# Side-chain swaps in a nanobody against a bacterial GDP-mannose pyrophosphatase

An arginine on a helix rich in acidic residues marked the site on the target, a bacterial GDP-mannose pyrophosphatase. All three CDR loops of the starting binder, a 121-residue nanobody, reached this one residue. The structures and binding outcomes described here were computed, and none was measured experimentally.

Target sequence: MQNSDGHGDTVVLGAGRFIQLVRHGRWEWAERINASGAAALVPITDEGAIILIEQTRPPLGGPVIELPAGLVGDIPGQEDEDMALAAGRELVEETGYEAREVTFLARGPSSPGLSSECLALFLATGLRRVGPGGGVEHEDITVHEIALSEVDGWLRARAGAGVHIDVKVYAGLYFARQHLDAGGS

Starting nanobody sequence: EVQLVESGGGLVQPGGSLTLSCAASGFTFSISPMAWYRQAPGKKRELVAGILLPRLIIYADSVKGRFTISRDNAKNSVYLQMNSLRAEDTAVYYCAALIFDPEEGAFYRYWGQGTLVTVSS

Backbone model:
Amino acid sequence: MQNSDGHGDTVVLGAGRFIQLVRHGRWEWAERINASGAAALVPITDEGAIILIEQTRPPLGGPVIELPAGLVGDIPGQEDEDMALAAGRELVEETGYEAREVTFLARGPSSPGLSSECLALFLATGLRRVGPGGGVEHEDITVHEIALSEVDGWLRARAGAGVHIDVKVYAGLYFARQHLDAGGS
Amino acid sequence: EVQLVESGGGLVQPGGSLTLSCAASGFTFSISPMAWYRQAPGKKRELVAGILLPRLIIYADSVKGRFTISRDNAKNSVYLQMNSLRAEDTAVYYCAALIFDPEEGAFYRYWGQGTLVTVSS
């Protein structure tokens, strides 16, 4: 009866402060130790520009263009709405913009062959600048504001110059454009 | 020590109004998202309303137009004004805070003890 119930069968093979490697049967993956969810925002200004961030990511050895994002800790009863509020706070800290409205777009795994992380994507609208951005004490974040009509070319140019583009940027643009087109009707 | 103390619950007739209050201490209130949740008997705890700054506010669909969340950073307090109350609004209402832990790099949710709201003829 052991293990046949599908409970408590995962072994930790190694752990850092924030990430652990686990195994269940023949499968191995990474888990976040103190966070159970991630949320990212697609921030769109009233003028039709997207706000993106850029920061150096040690695992990639260089700059990455990303959506603003935040982590929510491993808390019983965590809900999507907690993700939206946490993401909204991260938007202010990372970009200096406050959103008036945050709308759920999609949920999905970040990298299902590597980790257990799932990401909630939200559209953030009604933006107002309320601070400098640039992240908190351990972050050094560059903020980019790019017109939606130009962003595809801008991203191609940055990628051609050797800057990594987080694939969630493209997913965010896909869902945001669909939502804005539907709301436009 | 984080503390969230709700008050203002009680018995009210359908169509009536109630104001819930939550007094907060033990963390930097002004930068923390605050929320109200509720739990009816036999149901999961659900978000009612959340507020980060005066402009970023989220409501459950079932309460939009009837409930208003607000915060007063000078008093470290968050409020829920509940109007046009219905029997299905009967629940224990919980104040919650999302507090960023810079050492963990993540937000953690903290709960108050809850205050009972009963909507009954």
């Amino acid at each position: 009866m052991q293990n046949s119930d599908g409970h408590g069968d995962t072994v930790v093979l190694g752990a850092g402060r924030f990430i652990q490697l686990v195994r269940h049967g023949r499968w191995e993956w990474a888990e976040r130790i103190n966070a159970s969810g991630a949320a990212a925002l697609v921030p769109i200004t009233d003028e039709g520009a997207i706000i993106l961030i850029e920061q150096t990511r040690p695992p990639l050895g260089g700059p990455v263009i990303e959506l603003p994002a935040g982590l929510v800790g491993d808390i019983p009863g965590q809900e999507d709405e907690d993700m939206a509020l946490a993401a909204g706070r991260e938007l202010v800290e990372e970009t200096g913009y406050e959103a008036r409205e945050v709308t759920f777009l999609a949920r999905g795994p970040s990298s299902p062959g590597l980790s257990s992380e799932c990401l909630a994507l939200f559209l953030a609208t009604g933006l107002r600048r309320v601070g400098p951005g640039g992240g908190v004490e351990h972050e050094d974040i560059t903020v980019h504001e790019i017109a939606l009509s130009e962003v595809d070319g801008w991203l191609r140019a940055r990628a051609g110059a050797g800057v990594h583009i987080d694939v969630k940027v493209y997913a965010g643009l896909y869902f945001a454009r669909q939502h804005l087109d539907a709301g436009g009707s | 020590e984080v503390q969230l103390v709700e008050s203002g619950g009680g018995l009210v007739q359908p169509g009536g109004s109630l104001t819930l209050s939550c007094a907060a201490s033990g963390f930097t209130f002004s930068i923390s998202p605050m929320a109200w949740y509720r739990q009816a008997p036999g149901k999961k705890r659900e978000l009612v309303a959340g507020i980060l700054l005066p402009r970023l506010i989220i409501y459950a669909d079932s309460v939009k137009g009837r409930f208003t969340i607000s915060r007063d950073n000078a008093k470290n307090s968050v409020y829920l004004q509940m109007n046009s109350l219905r029997a299905e609004d009967t629940a224990v209402y919980y104040c919650a805070a999302l507090i960023f832990d810079p050492e963990e790099g993540a937000f953690y949710r903290y709960w108050g003890q809850g205050t009972l709201v009963t909507v009954s003829s």

Residues were numbered sequentially along each chain, without an antibody numbering scheme. The arginine was target R89. Each swap was made in the nanobody, on the best design so far, and was compared with that design.

## Trial 1: P33W

The CDR1 swap P33W was predicted to impair binding severely and was discarded. Proline had rested against target L85 and R89, whereas with tryptophan the nanobody could not be placed reliably. The large indole probably had no room so close to the helix.

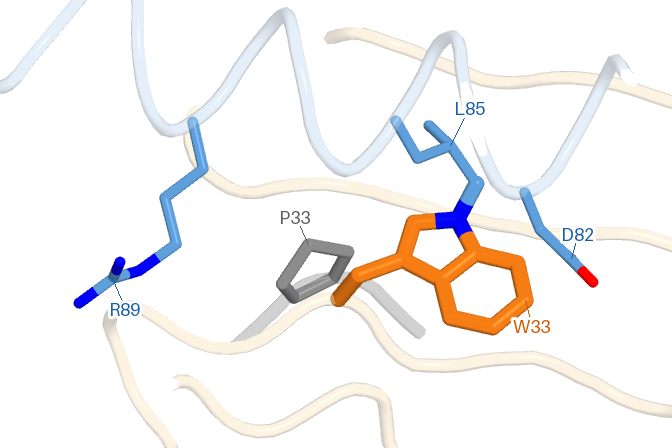
P33W with target D82, L85 and R89, showing the old side chain in gray, the new one in orange and target residues in blue. In every panel, a dashed line is a polar contact in that particular model; the text follows the consensus of the predictions, so the two can differ.

## Trial 2: F107I

In CDR3, F107I was predicted to boost binding greatly, and it was carried forward. Both residues formed backbone-to-backbone hydrogen bonds with target L71 and G73 and lay against target A86 and E90, but only phenylalanine also packed against R89. After the swap, binder F100 gained contact with that arginine, while binder I31 lost its backbone hydrogen bond to it. The smaller, branched side chain may have fitted more easily beside the helix while preserving the backbone pairing.

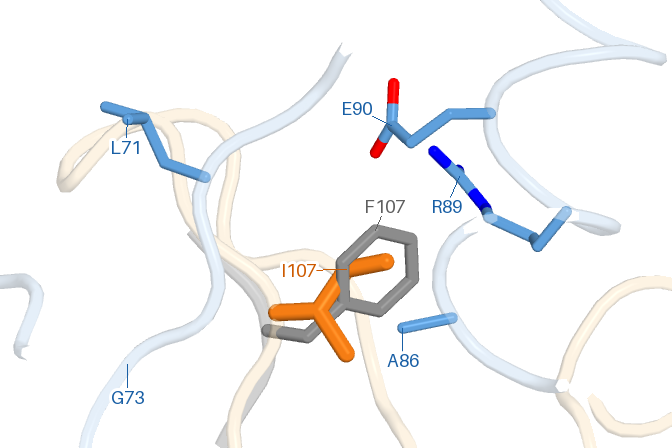
F107I with target L71, G73, A86, R89 and E90.

## Trial 3: F100L

F100L, also in CDR3, was predicted to be tolerated without benefit, so phenylalanine stayed. Its ring had lain against target R89 and V136, while leucine only grazed these residues and E90. New contacts elsewhere may have compensated: binder I31 and I107 engaged target R89, and binder E104 met target F18.

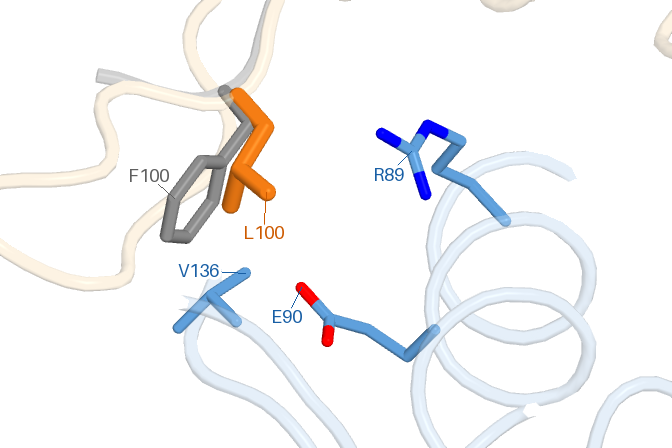
F100L beside target R89, E90 and V136.

## Trial 4: E103G

Removing a CDR3 side chain with E103G left predicted binding essentially unchanged, and the swap was not kept. The salt bridge to target R17 disappeared, but the backbone hydrogen bond to that residue survived. The charge pair therefore seemed to add little, as is common for salt bridges exposed to water.

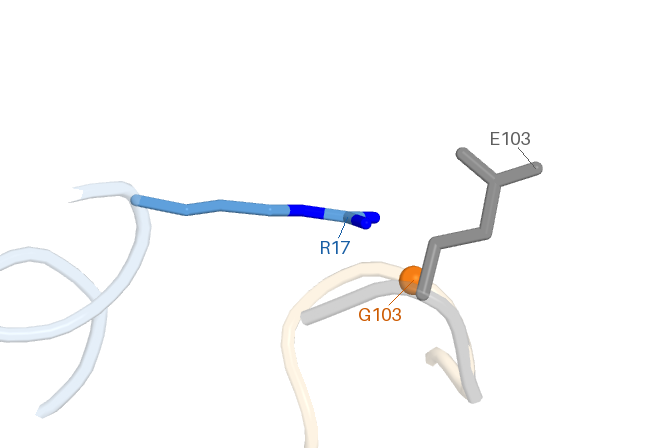
E103G beside target R17.

## Trial 5: R55S

The CDR2 swap R55S was predicted neither to stabilize nor to destabilize the complex appreciably, and arginine was retained. It had contacted target E98, R100 and R128 and hydrogen-bonded to the backbone of target G126, at the price of sitting near two positive charges. Serine still touched E98 and R100 and formed a hydrogen bond to E98. Relief from repulsion plausibly balanced the loss of reach.

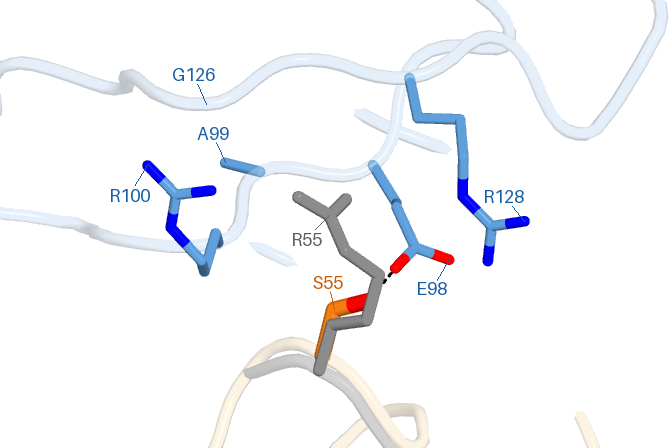
R55S among target E98, A99, R100, G126 and R128.

## Trial 6: E104G

Predicted binding held about level with E104G in CDR3, which was set aside. Glutamate had packed against target N34 and hydrogen-bonded to it, whereas glycine scarcely reached N34 or F18. Binder A106 picked up a contact with target V72. Either this offset the loss, or the glutamate's contacts had been worth little.

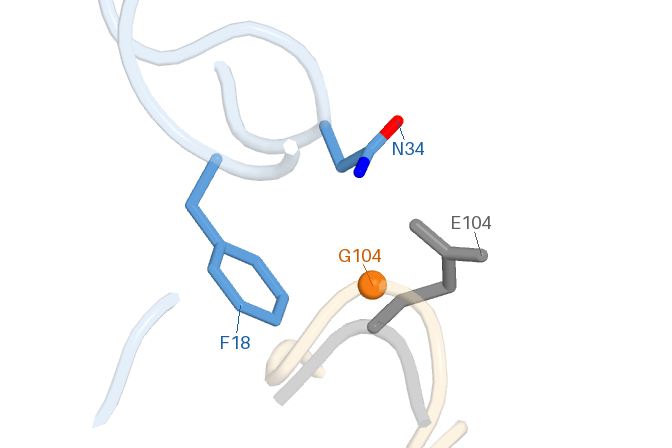
E104G near target F18 and N34.

## Trial 7: I107W

I107W was predicted to be highly damaging, and isoleucine remained. It had paired its backbone with target L71 and G73 and fitted against A86 and E90, but the tryptophan variant gave no dependable bound arrangement. Isoleucine thus ranked above both aromatic residues tried at this CDR3 position, suggesting that space was limited.

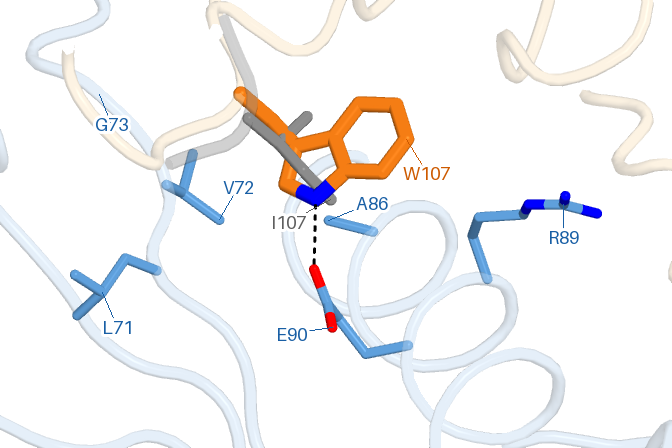
I107W with target L71, V72, G73, A86, R89 and E90.

## Trial 8: R55D

Reversing a CDR2 charge with R55D was predicted to diminish binding, and the swap was dropped. Aspartate formed a salt bridge with target R100, but it lost the arginine's contacts with G126 and R128 and put a negative charge beside target E98. Target R89 also exchanged its contact with binder F100 for contacts with binder I31 and I107. Because the short, neutral serine had been tolerated, repulsion from E98 was a likelier cause than shortening.

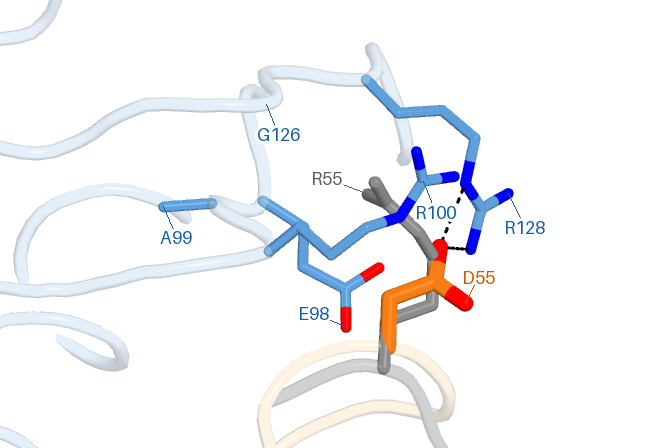
R55D among target E98, A99, R100, G126 and R128.

## Trial 9: E103D

Shortening the CDR3 acid with E103D was predicted to be neutral for binding, leaving the best design so far unchanged. Like glycine, aspartate kept the backbone hydrogen bond to target R17 without the salt bridge. Binder E104 also stopped packing against target N34. The result again suggested that the side chain at position 103 mattered little.

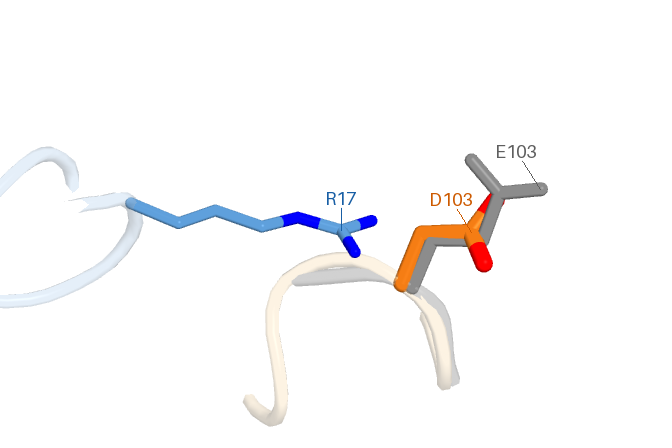
E103D beside target R17.

## Trial 10: L53T

L53T in CDR2 was predicted to improve binding and became part of the best design so far. Leucine had simply leaned on target E98, while threonine kept that contact and added a hydrogen bond. A hydroxyl probably suited the neighbouring carboxylate better than a purely nonpolar group did. The gain came despite lost packing of binder Y37, R55 and E104 against target D82, E98 and N34, respectively.

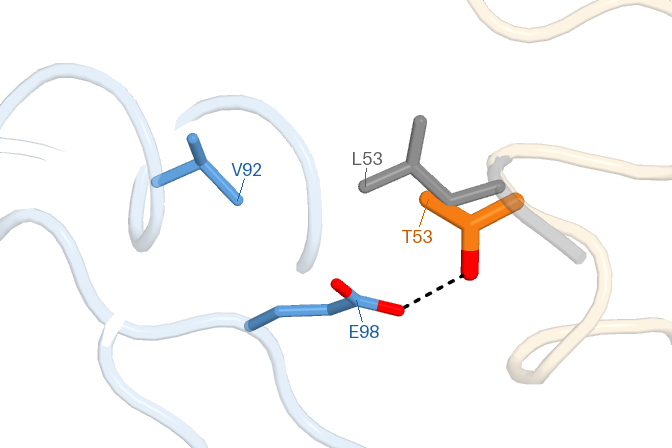
L53T with target V92 and E98.

## Trial 11: E104D

The CDR3 swap E104D was predicted to be tolerated but brought no advantage, and it was not adopted. Glutamate's hydrogen bond to target N34 gave way to aspartate's contact with target F18, and binder Y37 settled back against target D82. Together with the glycine variant, this pointed to a permissive position.

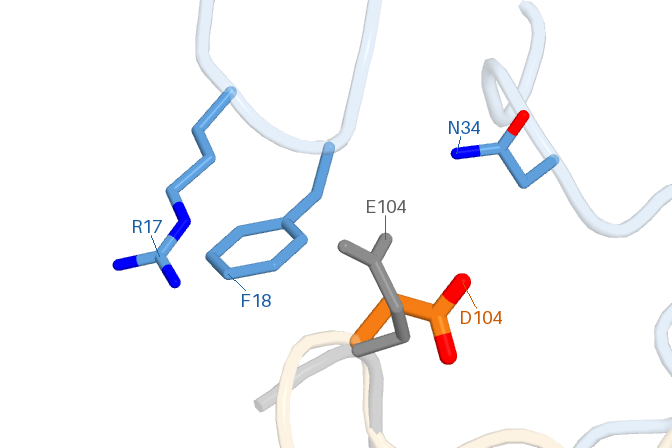
E104D near target R17, F18 and N34.

## Trial 12: F100K

Introducing a positive charge into CDR3 with F100K was predicted to stabilize the complex, and the swap was kept. Phenylalanine had rested on target R89. Lysine lay along both R89 and E90 and formed salt bridges with target E90 and E93, which apparently outweighed its closeness to the arginine's like charge. Its long chain could preserve packing while offering the helix a charge that neither phenylalanine nor leucine carried.

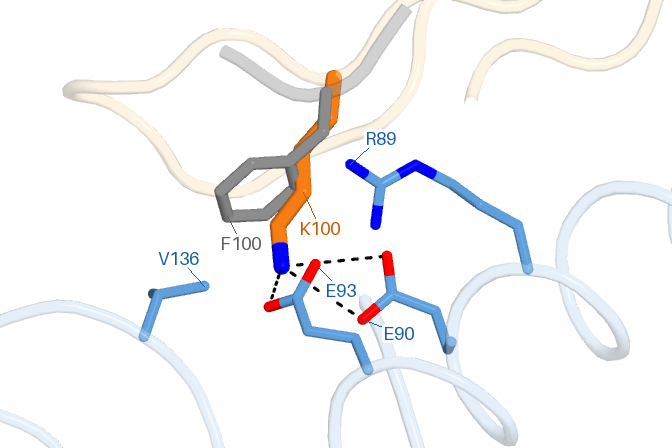
F100K with target R89, E90, E93 and V136.

## Trial 13: L56V

L56V in CDR2 was predicted to impair binding, so leucine stayed. It had reached target L85 in the helix and V102 in a strand, whereas valine touched target E98 instead. Binder R55 also lost its packing against target R100. Valine was probably too short to span the two hydrophobic residues.

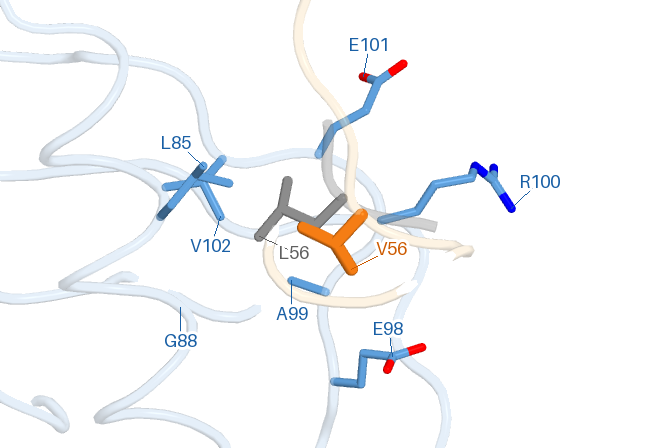
L56V with target L85, G88 and E98 through V102.

## Trial 14: Y108H

With Y108H in CDR3, predicted binding was much the same, and tyrosine was retained. Histidine reproduced its hydrogen bond to the backbone of target N34 and its packing against N34 and G73. Either polar ring appeared able to fill this role.

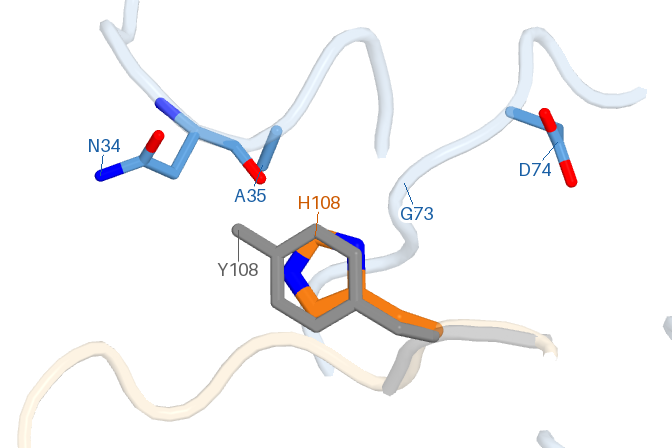
Y108H with target N34, A35, G73 and D74.

## Trial 15: I51W

The CDR2 swap I51W was predicted to destabilize the complex greatly and was rejected. Isoleucine had only brushed target L85, and tryptophan made no consistent target contact. Elsewhere, binder P33 lost its packing against target L85, as did binder K100 against target E90, although binder Y37 and L98 gained packing against target D82 and L85, respectively. Direct contacts did not explain so large a drop. This position usually faces a nanobody's core, so the added bulk may have displaced the binding loops.

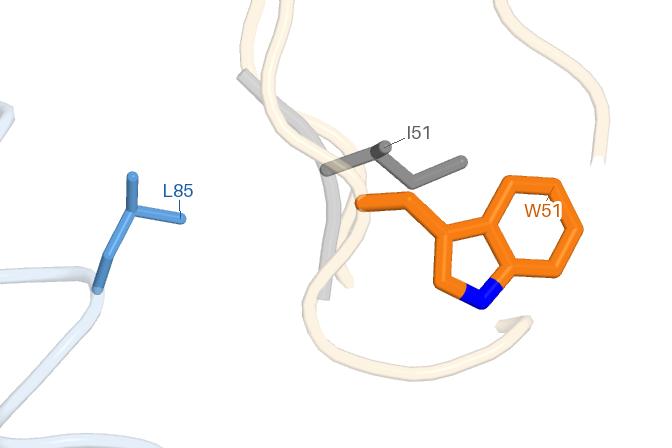
I51W near target L85.

## The resulting design

The best design overall combined F107I, L53T and F100K, and it was predicted to bind far better than the starting nanobody.

Final nanobody sequence: EVQLVESGGGLVQPGGSLTLSCAASGFTFSISPMAWYRQAPGKKRELVAGILTPRLIIYADSVKGRFTISRDNAKNSVYLQMNSLRAEDTAVYYCAALIKDPEEGAIYRYWGQGTLVTVSS

Its interface was modelled with confidence. Binder T53 still lay against target E98, but the hydrogen bond seen in trial 10 was absent, leaving that explanation tentative. In this model, target E98 formed a salt bridge with binder R55.

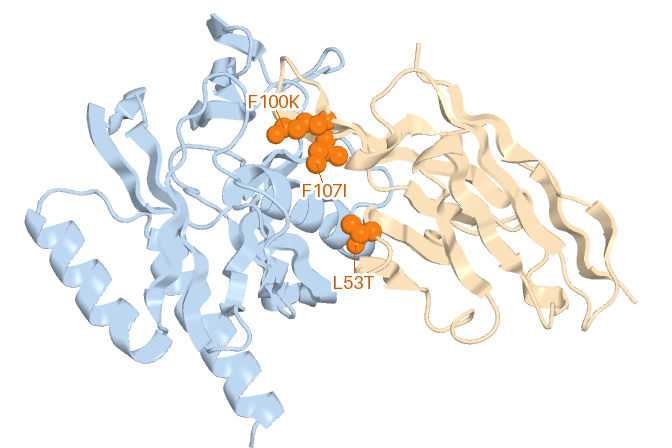
The final complex, with the target in pale blue, the binder in pale orange and the side chains that differ from the start as orange spheres.

## What the predictions favored

The favored interface covered the target helix around L85, R89 and E90 and paired the CDR3 backbone with target L71 and G73. In the binder, the predictions favored a compact hydrophobic isoleucine at 107, a lysine at 100 to reach target E90 and E93, and a small polar threonine at 53 beside target E98. They also favored keeping proline at 33 against the helix and leucine at 56 to span target L85 and V102. Binder Y37 and R109 engaged target D82, but neither was varied.

Other binder positions allowed more freedom: 103 and 104 accepted glycine or aspartate, 108 accepted histidine, and 55 accepted serine. The changes to avoid, according to the predictions, were an acid at 55 next to target E98, a shorter side chain at 56 and, above all, tryptophan at 33, 51 or 107.